The binder covered a largely helical patch on a DUF1311 domain-containing protein from Thiotrichaceae. Methionine, tryptophan, leucine and tyrosine side chains gave this surface a hydrophobic middle, with acidic residues around it. The binder was a 79-residue minibinder.

Target sequence: MRVHYGIALSLCLLSTPALALKCNPEGTQMEMNQCAADDFAKADQALNDAYQALRKKYKDNKPYLKQLKQAQRAWIKFRDAELAAMFACDDEMRMCWGSMYPLLHLYEKETLTENRTKQLKLYLEKGPNPAAGAMESTSQ

Starting binder sequence: MAFEFFGKEVPESLAKKYKSAETLLRILRAAARVALKGKYPRAIRSMIDDLRAAGFTDEDIEAIFAENEEMAEALRRLQ

At the outset, the binder's second helix lay against target Trp97, Met100, Leu104 and Tyr107. The following loop reached target Asp39 and Glu110, and the third helix met Glu26 and Met32. All structures and binding effects described here were computed estimates that would need confirmation by experiment.

## Round 1: K19P

In the presence of K19P, predicted binding to the target was enhanced over that of the starting design. Binder Lys19, in a loop, had packed against target Met95, and proline kept that contact. Elsewhere, binder Thr23 gained a hydrogen bond to the Met95 backbone, and binder Tyr40 came to rest against target Tyr107. Proline restricts the backbone, so it may have steadied the approach to the second helix. The substitution was carried forward.

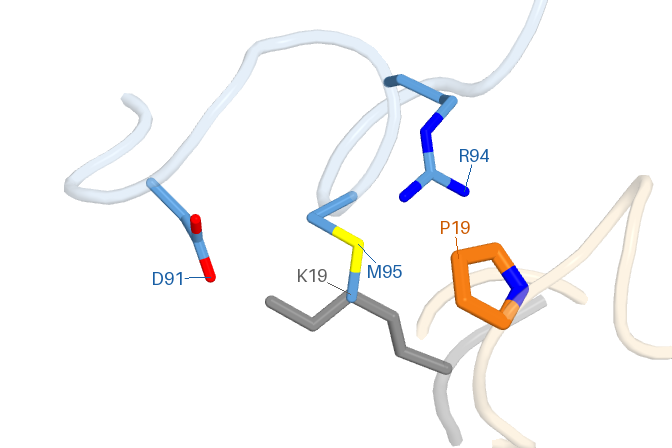
K19P beside target Asp91, Arg94 and Met95, with the old side chain in gray, the new one in orange and target residues in blue. Only one of the repeated predictions is pictured each time, with dashes for its possible hydrogen bonds; the discussion ignores those that don't recur across predictions.

## Round 2: R26Q

When R26Q was made, the binder was expected to bind far worse than the best design so far. Arg26, in the second helix, had packed on target Trp97 and hydrogen-bonded to the Cys96 backbone. With glutamine, no reliable bound arrangement emerged. Arginine can lay its long, cationic side chain along an aromatic ring while donating hydrogen bonds, a combination that the shorter, neutral glutamine probably could not reproduce. Arg26 stayed.

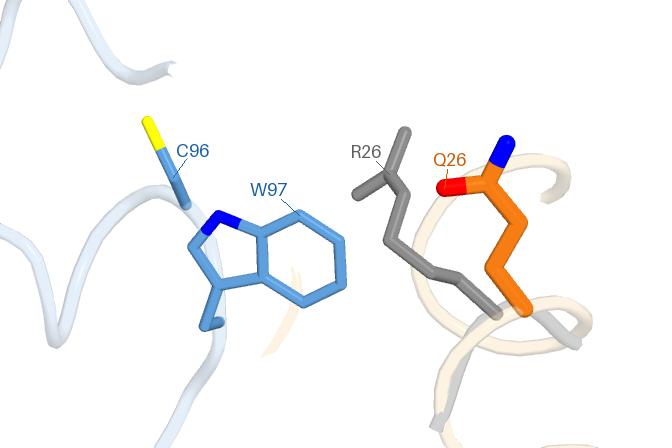
R26Q with target Cys96 and Trp97.

## Round 3: P41A

The P41A variant, set against the best design so far, was a stronger predicted binder. Pro41, in the binder's third helix, had only grazed target Glu26, and alanine made no lasting contact with the target. The contacts therefore did not explain the gain, although alanine may have let this end of the helix settle more favorably. P41A joined K19P in the design.

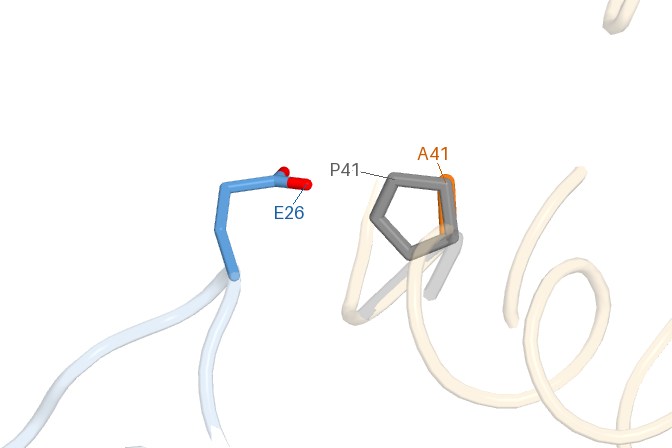
P41A near target Glu26.

## Round 4: T23S

Under T23S, predicted affinity went down. Thr23, in the binder's second helix, had hydrogen-bonded to the backbone of target Met95, whereas serine merely brushed Met95 and Cys96. Both side chains carry a hydroxyl, but threonine's extra methyl group may have held it in a bonding orientation. Threonine was retained.

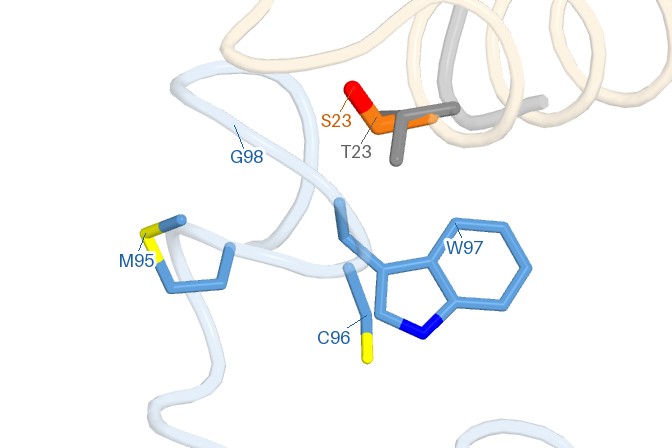
T23S with target Met95, Cys96, Trp97 and Gly98.

## Round 5: R26E

With R26E present, modelled binding was greatly diminished. The variant could not be placed on the target with confidence, leaving no counterpart to binder Arg26's contacts with target Cys96 and Trp97. Glutamate is shorter, reverses the charge and cannot ordinarily donate a hydrogen bond. Since neutral glutamine had also fared badly, the loss of arginine itself seemed the likelier cause than the added negative charge. The substitution was dropped.

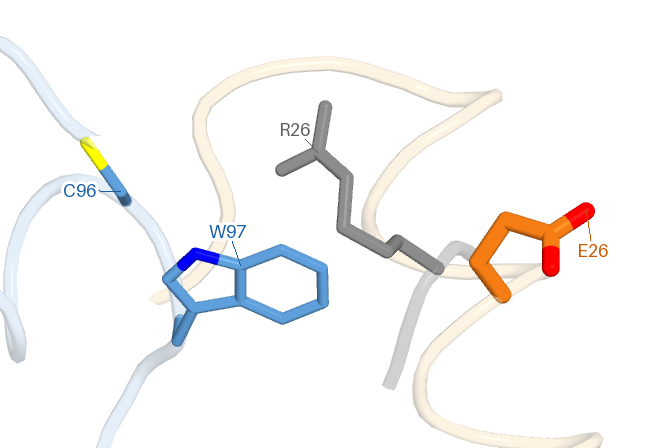
R26E beside target Cys96 and Trp97.

## Round 6: R45H

Once R45H was made, the binder was predicted to bind worse. Arg45, in the third helix, had formed a salt bridge with target Glu26, while histidine kept no persistent contact. Being shorter and mostly uncharged at neutral pH, histidine was presumably a poor partner for that carboxylate. Arg45 remained.

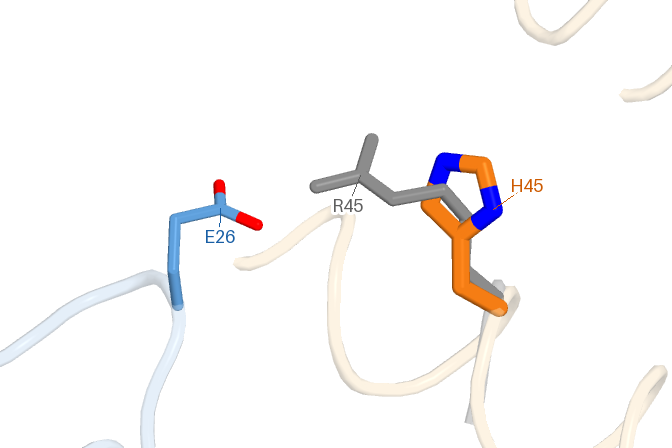
R45H and target Glu26.

## Round 7: K37L

The K37L variant was computed to be a much weaker binder than the best design so far. Lys37, in the binder's second helix, had packed against target Tyr107, and leucine did the same, so the contacts left the decline unexplained. Lysine's charge or flexibility may have mattered near this acidic edge of the site. Leucine was not adopted.

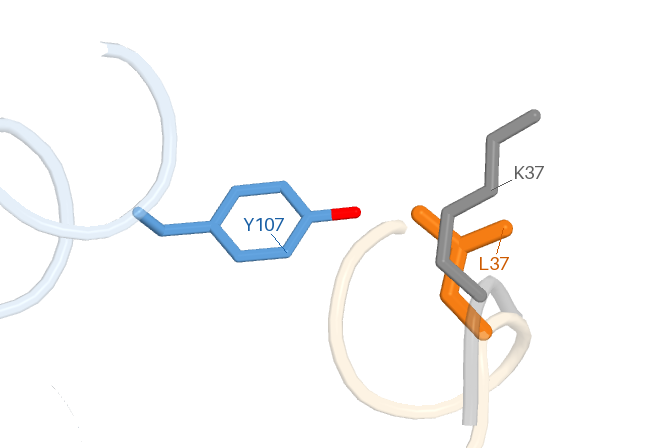
K37L against target Tyr107.

## Round 8: K39Q

Under K39Q, expected affinity fell sharply. From its loop, binder Lys39 had formed salt bridges with target Asp39 and Glu110 while leaning on Tyr107. The glutamine variant had no dependable position on the target. An amide can form hydrogen bonds but cannot offset neighboring carboxylates, which suggested that positive charge was important here. Lysine was kept.

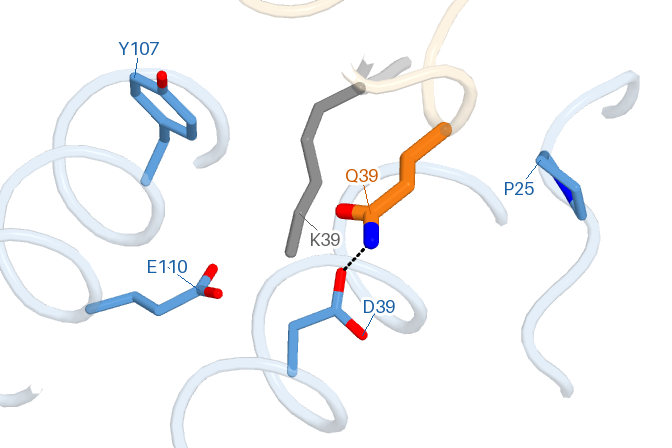
K39Q among target Pro25, Asp39, Tyr107 and Glu110.

## Round 9: I27Y

In the presence of I27Y, predicted binding was severely reduced. Ile27, in the binder's second helix, had nestled against target Trp97 and Met100. With tyrosine, the way the proteins would meet became uncertain. A large ring with a polar tip probably fitted badly into a space suited to a compact aliphatic side chain. Ile27 stayed.

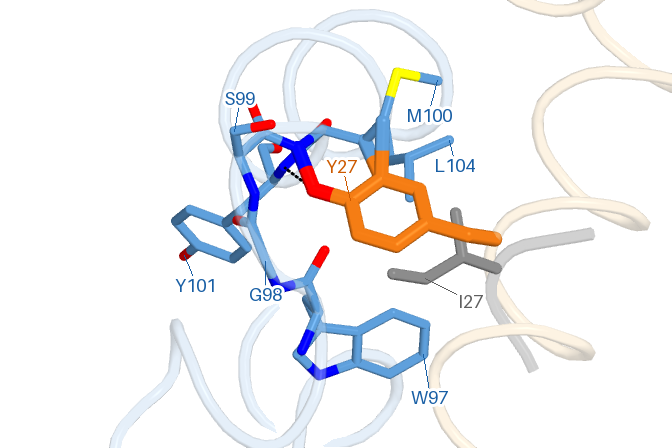
I27Y with target Trp97, Met100, Tyr101 and Leu104.

## Round 10: K39R

With K39R made, the binder was expected to bind worse. Arginine preserved the salt bridges to target Asp39 and Glu110 but lacked lysine's packing on Tyr107. Binder Tyr40 also left Tyr107, gaining a hydrogen bond to the backbone of target Ala36. The loss was milder than with glutamine, suggesting that charge met part of the requirement and lysine's slimmer shape the rest. The substitution was set aside.

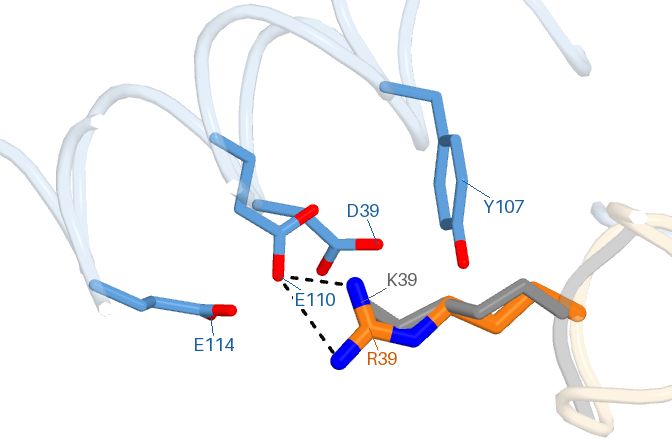
K39R with target Asp39, Tyr107, Glu110 and Glu114.

## Round 11: K37Y

Set against the best design so far, the K37Y variant was a weaker predicted binder. Tyrosine made only glancing contact with target Tyr107, where lysine had packed. Binder Val34 gained contact with target Leu104, but binder Lys39 lost both its packing on Tyr107 and its salt bridge to Glu110. As with leucine, removing a flexible, charged side chain may have been costly, here apparently unsettling the adjacent loop. Lys37 was retained.

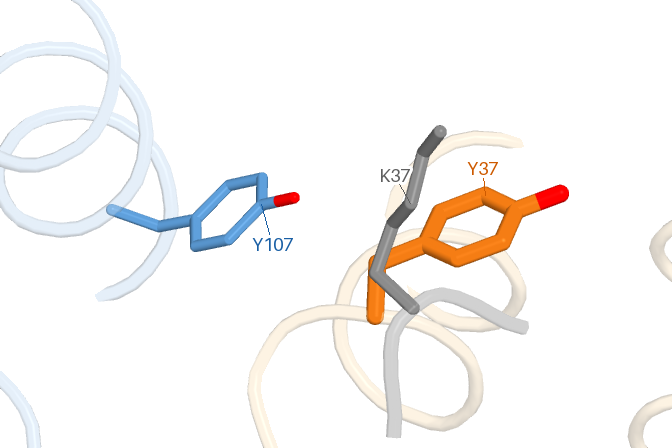
K37Y beside target Tyr107.

## Round 12: T23G

Under T23G, computed affinity dropped steeply. Glycine lacked threonine's hydrogen bond to target Met95 and scarcely reached Cys96. Farther away, binder Tyr40 exchanged its packing on target Tyr107 for a hydrogen bond to the Ala36 backbone. Glycine has no side chain and tends to loosen helices, which could explain why it cost more than serine. Thr23 remained.

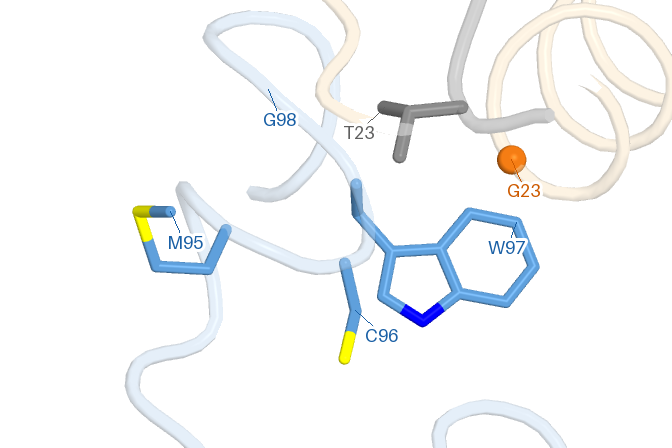
T23G near target Met95, Cys96, Trp97 and Gly98.

## Round 13: I27K

With I27K present, modelled binding was strongly diminished. Isoleucine had packed on target Trp97 and Met100, whereas the lysine variant yielded no trustworthy complex. Lysine would bring a charge into a hydrophobic contact and, like tyrosine, probably could not match isoleucine's compact shape. It was not carried forward.

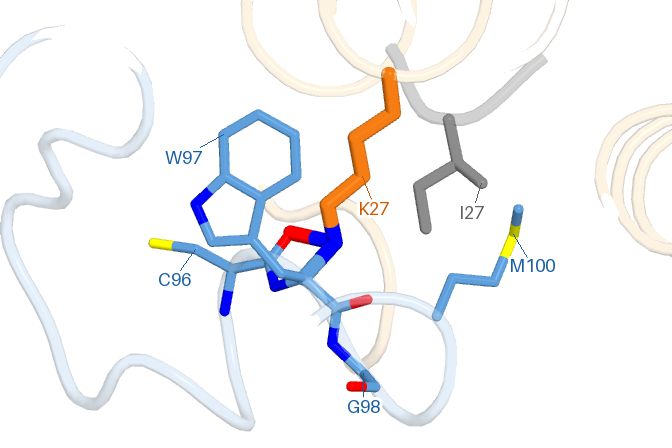
I27K with target Cys96, Trp97, Gly98 and Met100.

## Round 14: R26Y

When R26Y was made, the binder was predicted to bind far worse. Again, no well-defined complex was found without Arg26. Tyrosine might in principle stack on target Trp97, but its rigid, neutral ring seemed unable to combine that packing with arginine's hydrogen bond to Cys96. Arginine stayed.

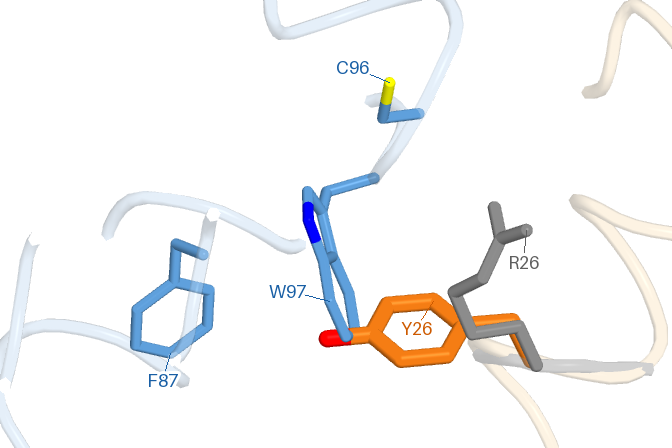
R26Y, laid onto the earlier design's pose, with target Phe87, Cys96 and Trp97.

## Round 15: V34P

The V34P variant was a much stronger predicted binder than the best design so far. At this position in the second helix, proline packed on target Tyr107 as valine had. Binder Arg33 recovered the salt bridge to target Glu108 seen in the starting design, while binder Lys37 lost contact with Tyr107. Proline usually disturbs a helix, but a local bend may have improved the fit here, and its ring can sit well against an aromatic face. V34P was added to K19P and P41A.

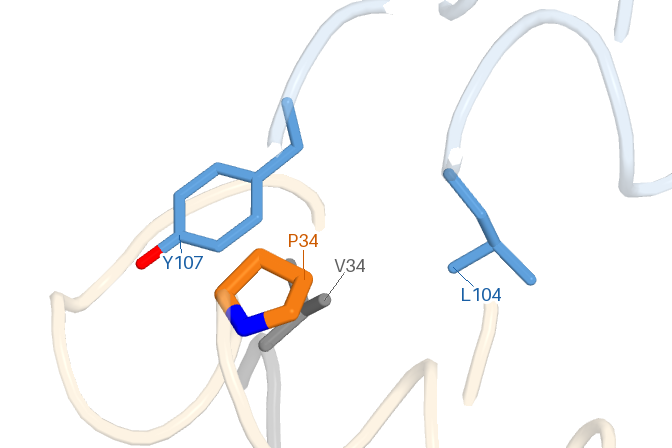
V34P with target Leu104 and Tyr107.

## Round 16: I27H

Under I27H, predicted affinity went down markedly. Histidine kept isoleucine's packing on target Trp97 and Met100 and added a hydrogen bond to the Trp97 backbone. However, binder Thr23 lost its bond to target Met95, and binder Met47 took over from Ala43 against target Met100. The polar ring seemed to shift its neighbors at a cost that the new bond could not repay. Ile27 was kept.

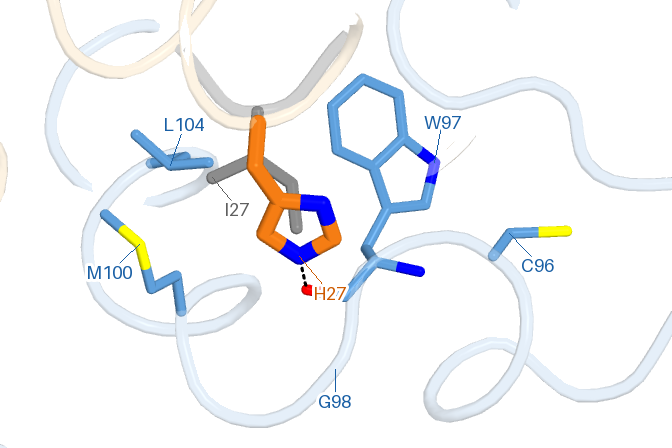
I27H among target Cys96, Trp97, Gly98, Met100 and Leu104.

## Round 17: Y40F

In the presence of Y40F, computed binding was greatly diminished. Tyr40, in the binder's loop, had hydrogen-bonded to target Asp39 and packed on Cys35, Ala36, Leu103 and Tyr107. Phenylalanine lay against Leu104 and Tyr107 instead, and binder Thr23 gained contact with target Trp97. Phenylalanine lacks only the hydroxyl, so that group probably fixed the ring in its place. Tyrosine was retained.

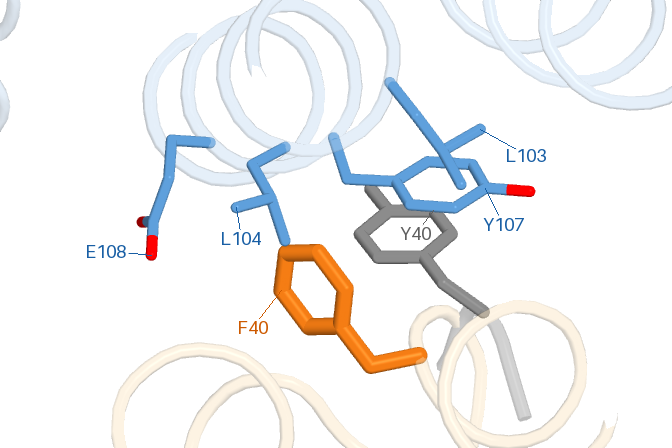
Y40F with target Leu103, Leu104, Tyr107 and Glu108, the old binder laid onto the new pose.

## What the target favored

The best design overall combined K19P, P41A and V34P. It was predicted to bind far better than the starting design, with a confidently modelled interface.

Final binder sequence: MAFEFFGKEVPESLAKKYPSAETLLRILRAAARPALKGKYARAIRSMIDDLRAAGFTDEDIEAIFAENEEMAEALRRLQ

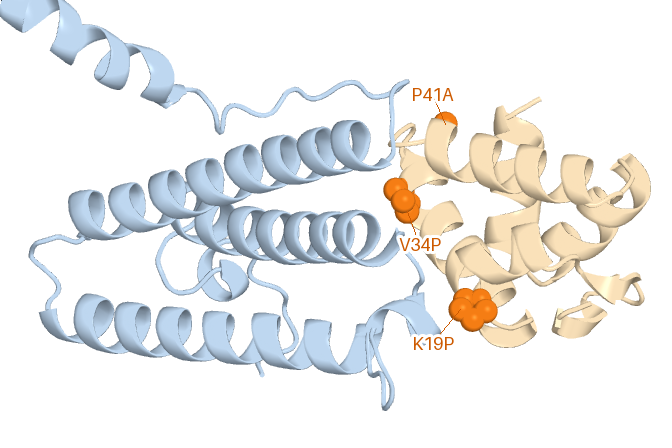
The whole final complex, with the target in pale blue, the binder in pale orange and side chains that differ from the start as orange spheres.

Along the binder's second helix, the predictions favored threonine at 23 to bond with the target's Met95 backbone, arginine at 26 to engage Cys96 and Trp97, and compact, hydrophobic isoleucine at 27 against Trp97 and Met100. In the following loop, they favored lysine at 39 for target Asp39 and Glu110, and tyrosine at 40, with both its ring and its hydroxyl. Binder Ala30, Arg33, Arg42 and Ala43 completed the interface but were never varied.

The predicted gains came from proline at 19 against target Met95, proline at 34 against target Tyr107, and alanine in place of proline at 41, all plausibly through backbone shape. Lys37 and Arg45 were preferred to their tested replacements, although neither held a steady contact in the final complex.

The predictions argued against trimming Thr23, putting rings or a charge at 27, replacing the binder's basic side chains at 26, 37, 39 and 45, or removing the Tyr40 hydroxyl. Even a similar side chain or an added hydrogen bond was disfavored when neighboring contacts were lost with it.